# Editing a minibinder against a RidA family protein

The target is a RidA family protein from a SAR202 cluster bacterium.

Target sequence: MGSLLARHERQSRKTGLRCRPGGCGLRRKLGGKGDAAAQTRQALQNIGLVLVGAGADFSNVVEFTTYVVGRSSIQGNIDSRGDVYPHMYPDGDFPPSTLLVVAGLVSEDYLVEIKAMAALP

Starting binder: RRRWLTIRSAFVIDEDDDDPDVGIAYVEYTLEDDEAIRRGTITFRVNARGERVDDAKETEEVERRR

Computed backbone of the complex, before any changes:
Amino acid sequence: MGSLLARHERQSRKTGLRCRPGGCGLRRKLGGKGDAAAQTRQALQNIGLVLVGAGADFSNVVEFTTYVVGRSSIQGNIDSRGDVYPHMYPDGDFPPSTLLVVAGLVSEDYLVEIKAMAALP
Amino acid sequence: RRRWLTIRSAFVIDEDDDDPDVGIAYVEYTLEDDEAIRRGTITFRVNARGERVDDAKETEEVERRR
Repeated sequence: MGSLLARHERQSRKTGLRCRPGGCGLRRKLGGKGDAAAQTRQALQNIGLVLVGAGADFSNVVEFTTYVVGRSSIQGNIDSRGDVYPHMYPDGDFPPSTLLVVAGLVSEDYLVEIKAMAALP
Repeated sequence: RRRWLTIRSAFVIDEDDDDPDVGIAYVEYTLEDDEAIRRGTITFRVNARGERVDDAKETEEVERRR
């Protein structure tokens, strides 16, 4: 079948939240309003899911283009990449990345959009 | 036979769920090979940890090459 996410069947389970030592603090805002670092992390996670669905991974990415809203968003994007890139690229072979500062994205809440181009076998 | 996949990640926060930190991921892609260009969108719900919690919905348009 042609679905890019068909290979990632997810067991659907509804679970109630219970607060235990070490458990309640693990929730975080998805994509975070005003939080370029959180938005960067989520955008990269989404790209990873699509790559896996296509039978690929981050090693197939040949370039990234990152759009951030306002210069104040640059540091959050850089910091988040520093946190996640070692897991995405354990050998340190990341592709070239271009960062552009733009006046806005489709919603006022968006501070980051990431485009990835990958070469598949 | 090389194929090219372009992904643009966009994200929308949706707080209509029982979990106030749930969002909707919206991803656009183009997958191109010698026979076709496939363009589509994928949407799925994610929890506060960025994990997919629903089946993804995907729409895809196929344009065949001559």

The structures and binding effects described here, however plausible, are computed rather than measured.

## R8->L and V46->I

Which binds more strongly, the starting binder or a design with R8->L and V46->I? Neither; they are predicted to be about equal. The binder's R8 rests against target K115, and leucine touches both K115 and E113. Binder I46 meets target L30 and Q42, which valine only grazes. The pose also shifts, but the added contacts bring no clear gain, so the start remains the running best.

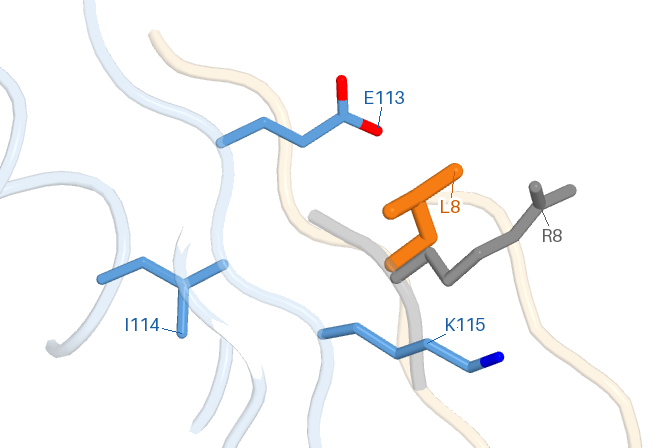
R8->L near target E113, I114 and K115, with the old side chain gray, the new one orange and target residues blue. Here and below, any dashes link polar atoms that lie close in one sampled model; the discussion ignores those that don't recur across predictions.

## L5->F and A25->P

Is the binder improved by L5->F and A25->P? It appears not; predicted binding worsens, and both edits are dropped. Binder L5 forms a backbone hydrogen bond with target A118 and lies against L120. Phenylalanine keeps both and reaches target V50, L51 and A54, while binder P25 settles against target N46. The ring may crowd its site, or proline, lacking a backbone NH, may disturb the binder's second strand.

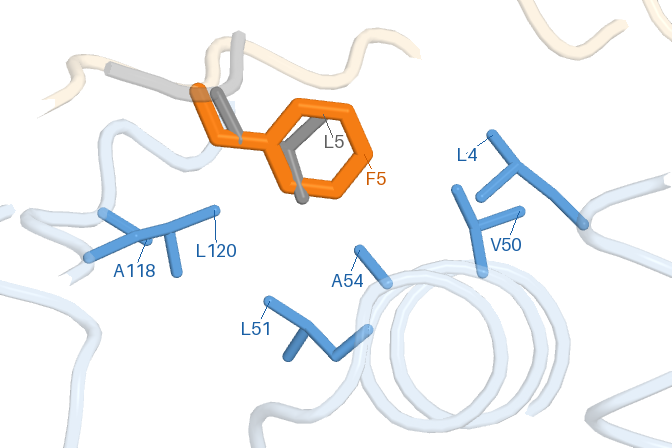
L5->F among target V50, L51, A54, A118 and L120.

## R8->V and V22->I

Would R8->V and V22->I help or hurt the interaction? Neither, by the prediction, so the running best stands. Like leucine, valine at binder position 8 touches target E113 as well as K115, suggesting that a positive charge is dispensable here. Binder loop position 22 gives up only a faint contact with target L30.

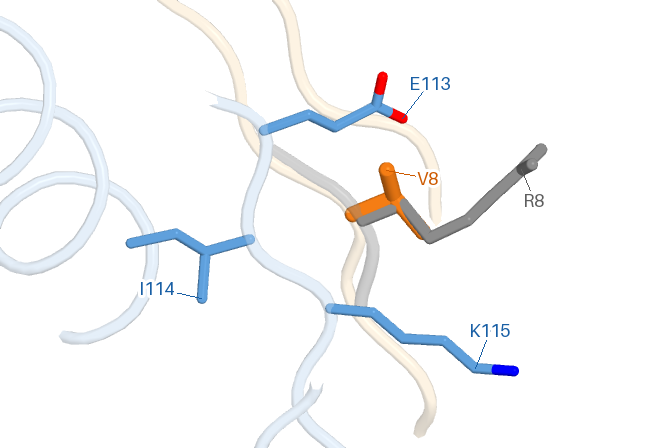
R8->V beside target E113, I114 and K115.

## V12->A, I13->K and A56->P

How does a design with V12->A, I13->K and A56->P rank against the running best? It is predicted to bind more strongly, and all three edits carry forward. Binder V12 only brushes target Y110, whereas A12 sits against both D109 and Y110, and nearby binder A10 gains contact with target E113. Binder K13 loses isoleucine's contact with target G32, and P56 keeps alanine's with target L5. A smaller residue 12 may let the strand lie closer, though no edit can be credited alone.

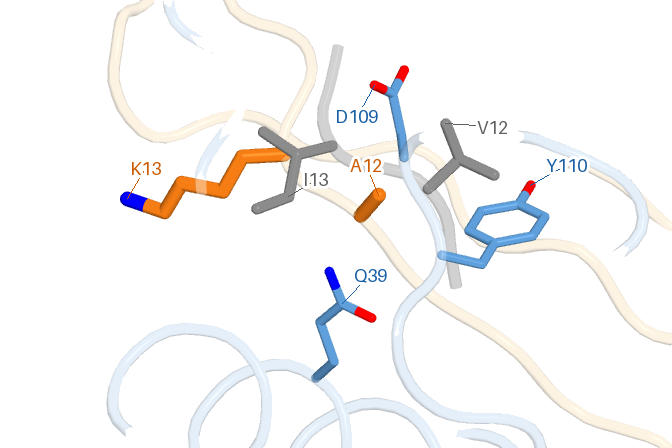
V12->A and I13->K near target Q39, D109 and Y110, with the old binder laid onto the new pose.

## A25->N and V27->I

Do A25->N and V27->I improve the binder? It appears not; predicted binding hardly changes, and the pair is set aside. Both original side chains scarcely reach the target. Binder N25 now hydrogen-bonds to Q42 and N46 on a target helix, and I27 leans on that helix at N46 and V50. Binder F44 loses touch with target N46, which may offset these gains.

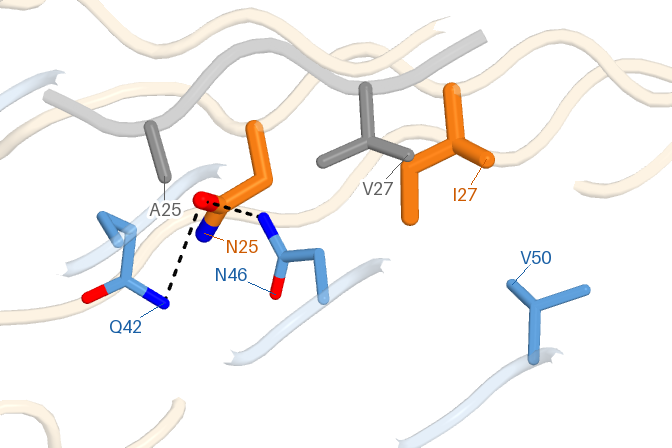
A25->N and V27->I facing target Q42, N46 and V50.

## W4->D and E60->V

Would W4->D and E60->V help or hurt? Neither, really, as modelled, and neither is kept. Binder W4 covers target M117 and A119, while aspartate just skims A118 and A119. Binder position 60 loses a marginal contact with target M1. The large aromatic ring seems to contribute less than its size suggests.

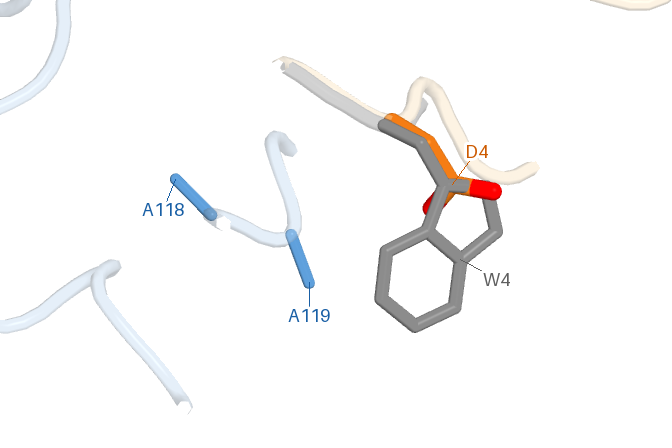
W4->D beside target A118 and A119, with the old binder laid onto the new pose.

## S9->A and D17->S

Which binds more strongly, the running best or a design with S9->A and D17->S? They look equivalent in the prediction, so nothing is adopted. Binder S9 donates a hydrogen bond to the backbone of target A43. Alanine cannot, but it still fits against target A43 and I47 and pairs its backbone with I114, so the hydroxyl appears optional. Binder position 17 has no lasting target contact either way.

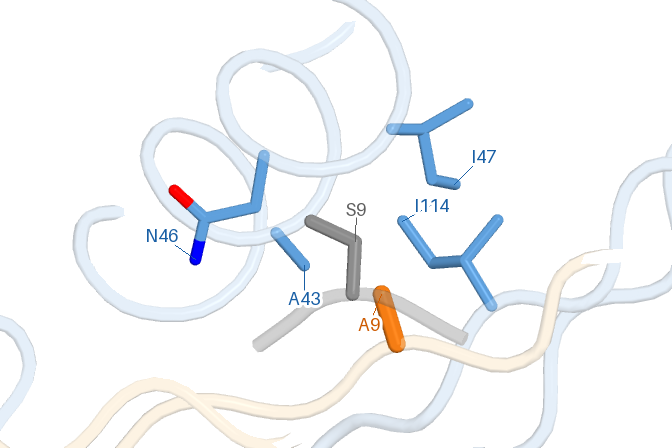
S9->A among target A43, N46, I47 and I114.

## L5->T and R8->K

Is the binder improved by L5->T and R8->K? No; predicted binding is far weaker, and both are discarded. Binder T5 retains the backbone bond to target A118 and contact with L120. Binder K8 touches target E113 and K115 but lacks the salt bridge that R8 makes with E113 in the running best. Binder S9 also loses its bond to target A43. Since earlier replacements of R8 are tolerated, the shorter, more polar threonine is the likelier cause.

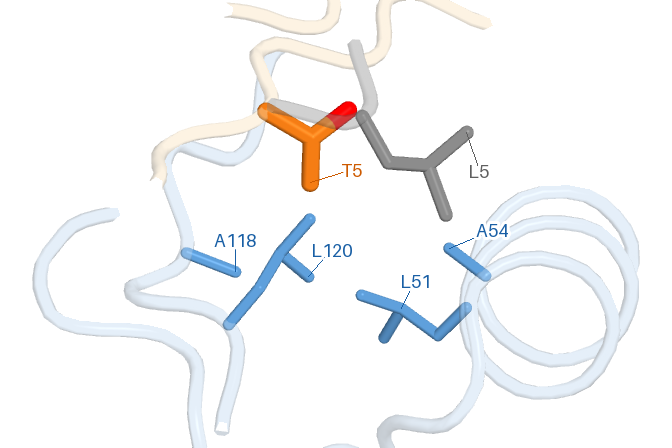
L5->T near target L51, A54, A118 and L120.

## L5->K and V53->T

Would L5->K and V53->T help or hurt the interaction? They are predicted to hurt badly, and are left behind. The design cannot be placed reliably on the target, so its contacts are unknown. Binder V53 has no stable contact to lose, whereas L5 lies against target L120. Putting a charge into those hydrophobic surroundings is a plausible explanation.

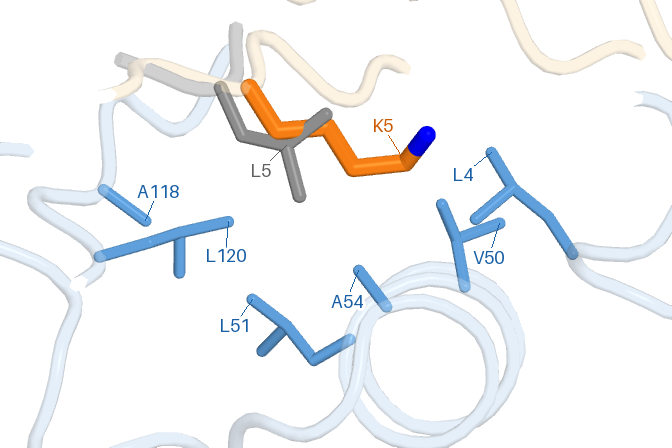
L5->K near target V50, L51, A54 and L120, with the variant laid onto the earlier design's pose.

## A12->E and E15->M

Does the running best or a design with A12->E and E15->M bind more strongly? The running best does, by the prediction, and it stays. Binder E12 touches target D109 and Y110 as alanine does, but brings a negative charge close to D109, probably causing repulsion. Binder position 15 makes no persistent contact in either design.

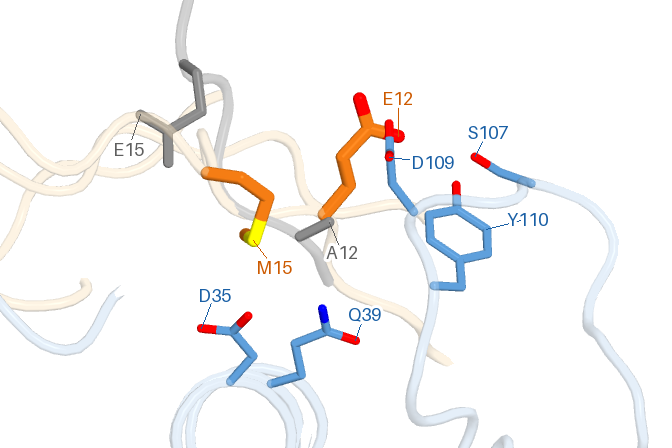
A12->E and E15->M near target Q39, D109 and Y110, with the old binder laid onto the new pose.

## A25->N and V46->T

Is the binder improved by A25->N and V46->T? It appears so; predicted binding strengthens, and this design becomes the running best. Binder N25 again replaces alanine's glancing contact with hydrogen bonds to target Q42 and N46, whose amides can both donate and accept. Binder T46 loses valine's light touch on target Q42, and binder F11 gains contact with target Q39. Because A25->N gives no gain alongside V27->I, the accompanying edit seems to matter.

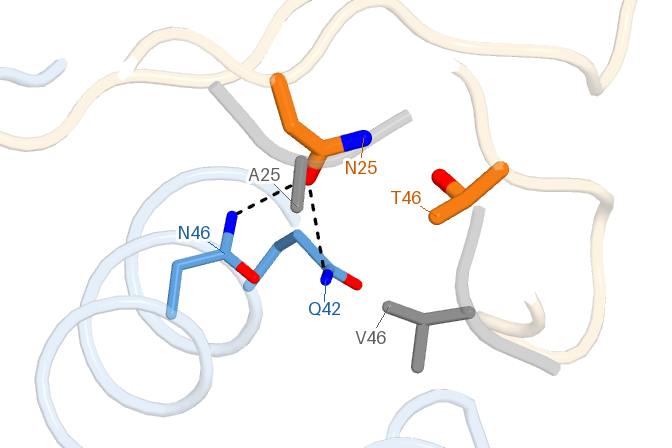
A25->N and V46->T beside target Q42 and N46.

## E15->P and Y26->R

Would E15->P and Y26->R help or hurt? They help, according to the prediction, and both carry forward. In the running best, binder E15 now lies against target D109, pairing like charges. Proline removes that charge and only grazes D109. Binder position 26 hardly reaches target Y110 before or after. Relief of repulsion is a reasonable inference, although the edits are not separated.

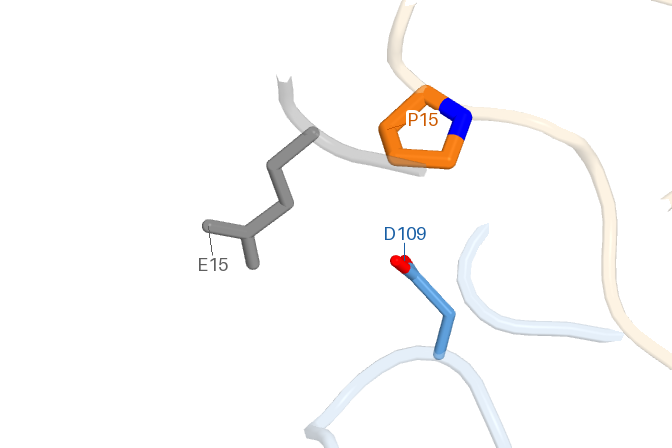
E15->P next to target D109.

## R3->M, L5->K and D18->Y

How does a design with R3->M, L5->K and D18->Y rank against the running best? Its predicted binding is far weaker, and it is rejected. No dependable pose emerges. Beforehand, binder R3 hydrogen-bonds to the backbone of target L120 and P121, binder L5 pairs with target A118, and binder D18 makes no stable contact. Both designs containing L5->K fare alike, which again points to the lysine.

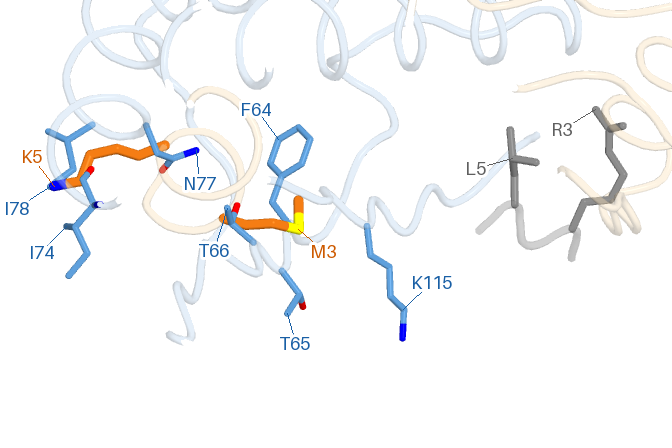
R3->M and L5->K with target F64, T65, T66, I74 and K115, with the variant laid onto the earlier design's pose.

## A10->V and E58->V

Do A10->V and E58->V improve the binder? Apparently not; computed binding is about the same, and neither is retained. Binder V10 touches target Y110 and E113 just as alanine does, so the extra bulk finds no new partner. Binder position 58 has no regular target contact in either design.

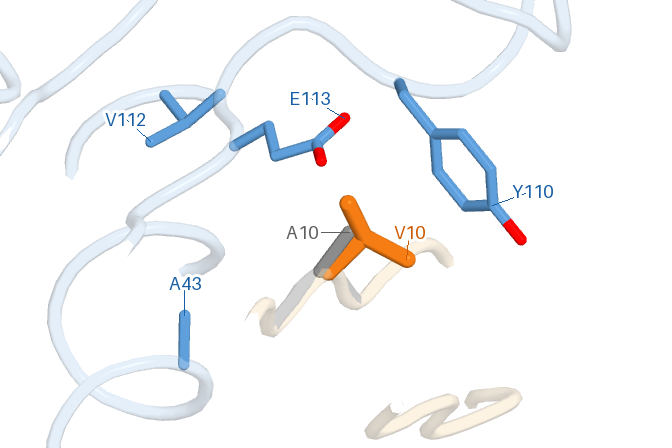
A10->V among target A43, Y110, V112 and E113.

## F11->H and R49->A

Would F11->H and R49->A help or hurt the interaction? Neither, in the prediction, so the running best holds. Binder H11 lies against target Q39 and Q42 as phenylalanine does, although binder N25 loses its hydrogen bond to Q42. Binder position 49 engages nothing steadily either way, but its neighbour G50 gains a backbone hydrogen bond to target Q45, perhaps compensating.

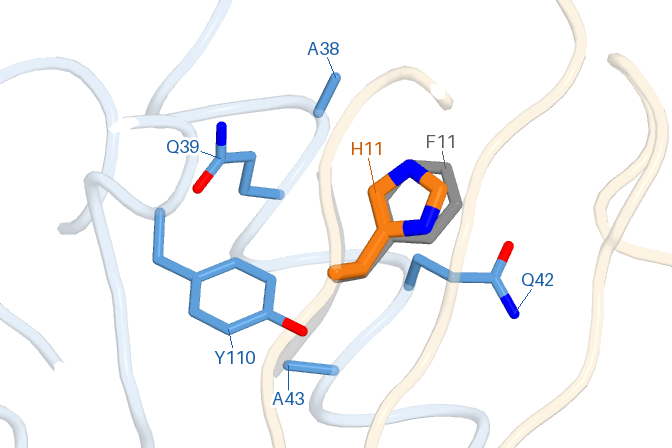
F11->H near target A38, Q39 and Q42, with the old binder laid onto the new pose.

## F11->H and V27->I

Which binds more strongly, the running best or a design with F11->H and V27->I? Neither; they are modelled as roughly equal, and the edits are not kept. Histidine again preserves the contacts with target Q39 and Q42, and binder N25 again loses its bond to Q42. Binder I27 meets target N46 and V50 more fully than valine, without an evident net benefit.

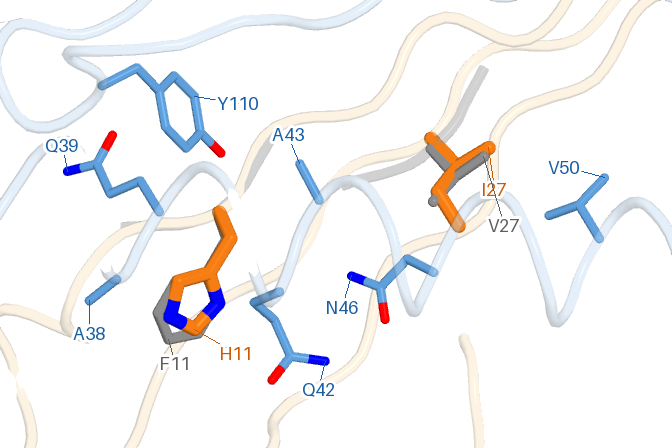
F11->H and V27->I along target Q39, Q42, N46 and V50.

## What does this target want from a binder?

The best design overall carries V12->A, I13->K, E15->P, A25->N, Y26->R, V46->T and A56->P. It is predicted to bind far better than the start, with a confidently modelled interface.

Final binder: RRRWLTIRSAFAKDPDDDDPDVGINRVEYTLEDDEAIRRGTITFRTNARGERVDDPKETEEVERRR

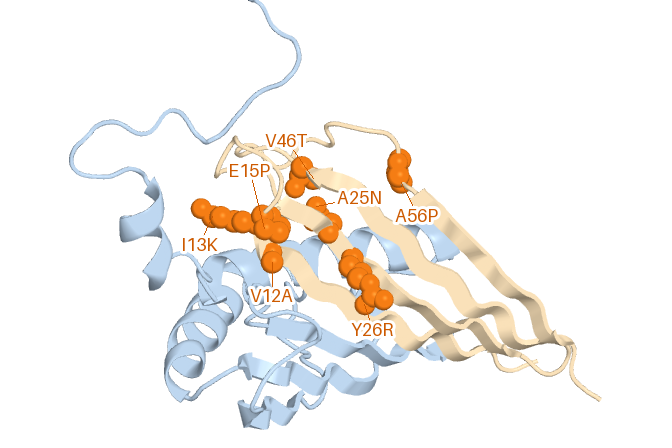
The final complex, with the target pale blue, the binder pale orange and side chains that differ from the start as orange spheres.

The predictions favor a binder strand whose positions 3, 5, 7 and 9 pair backbone to backbone with target L120, A118, A116 and I114. On the binder, leucine fares best of the residues tried at position 5, and the unedited I7 supplies hydrophobic contact with target I47, V50 and L51. Small side chains suit binder positions 9, 10 and 12, either ring tried serves at 11, and positions 4 and 8 appear tolerant. Binder N25, favored together with T46, offers hydrogen bonds to target Q42 and N46.

The predictions argue against charged, polar or bulky aromatic residues at binder position 5, and against acidic residues at 12 and 15, near target D109. Extra contacts alone do not reliably improve predicted binding.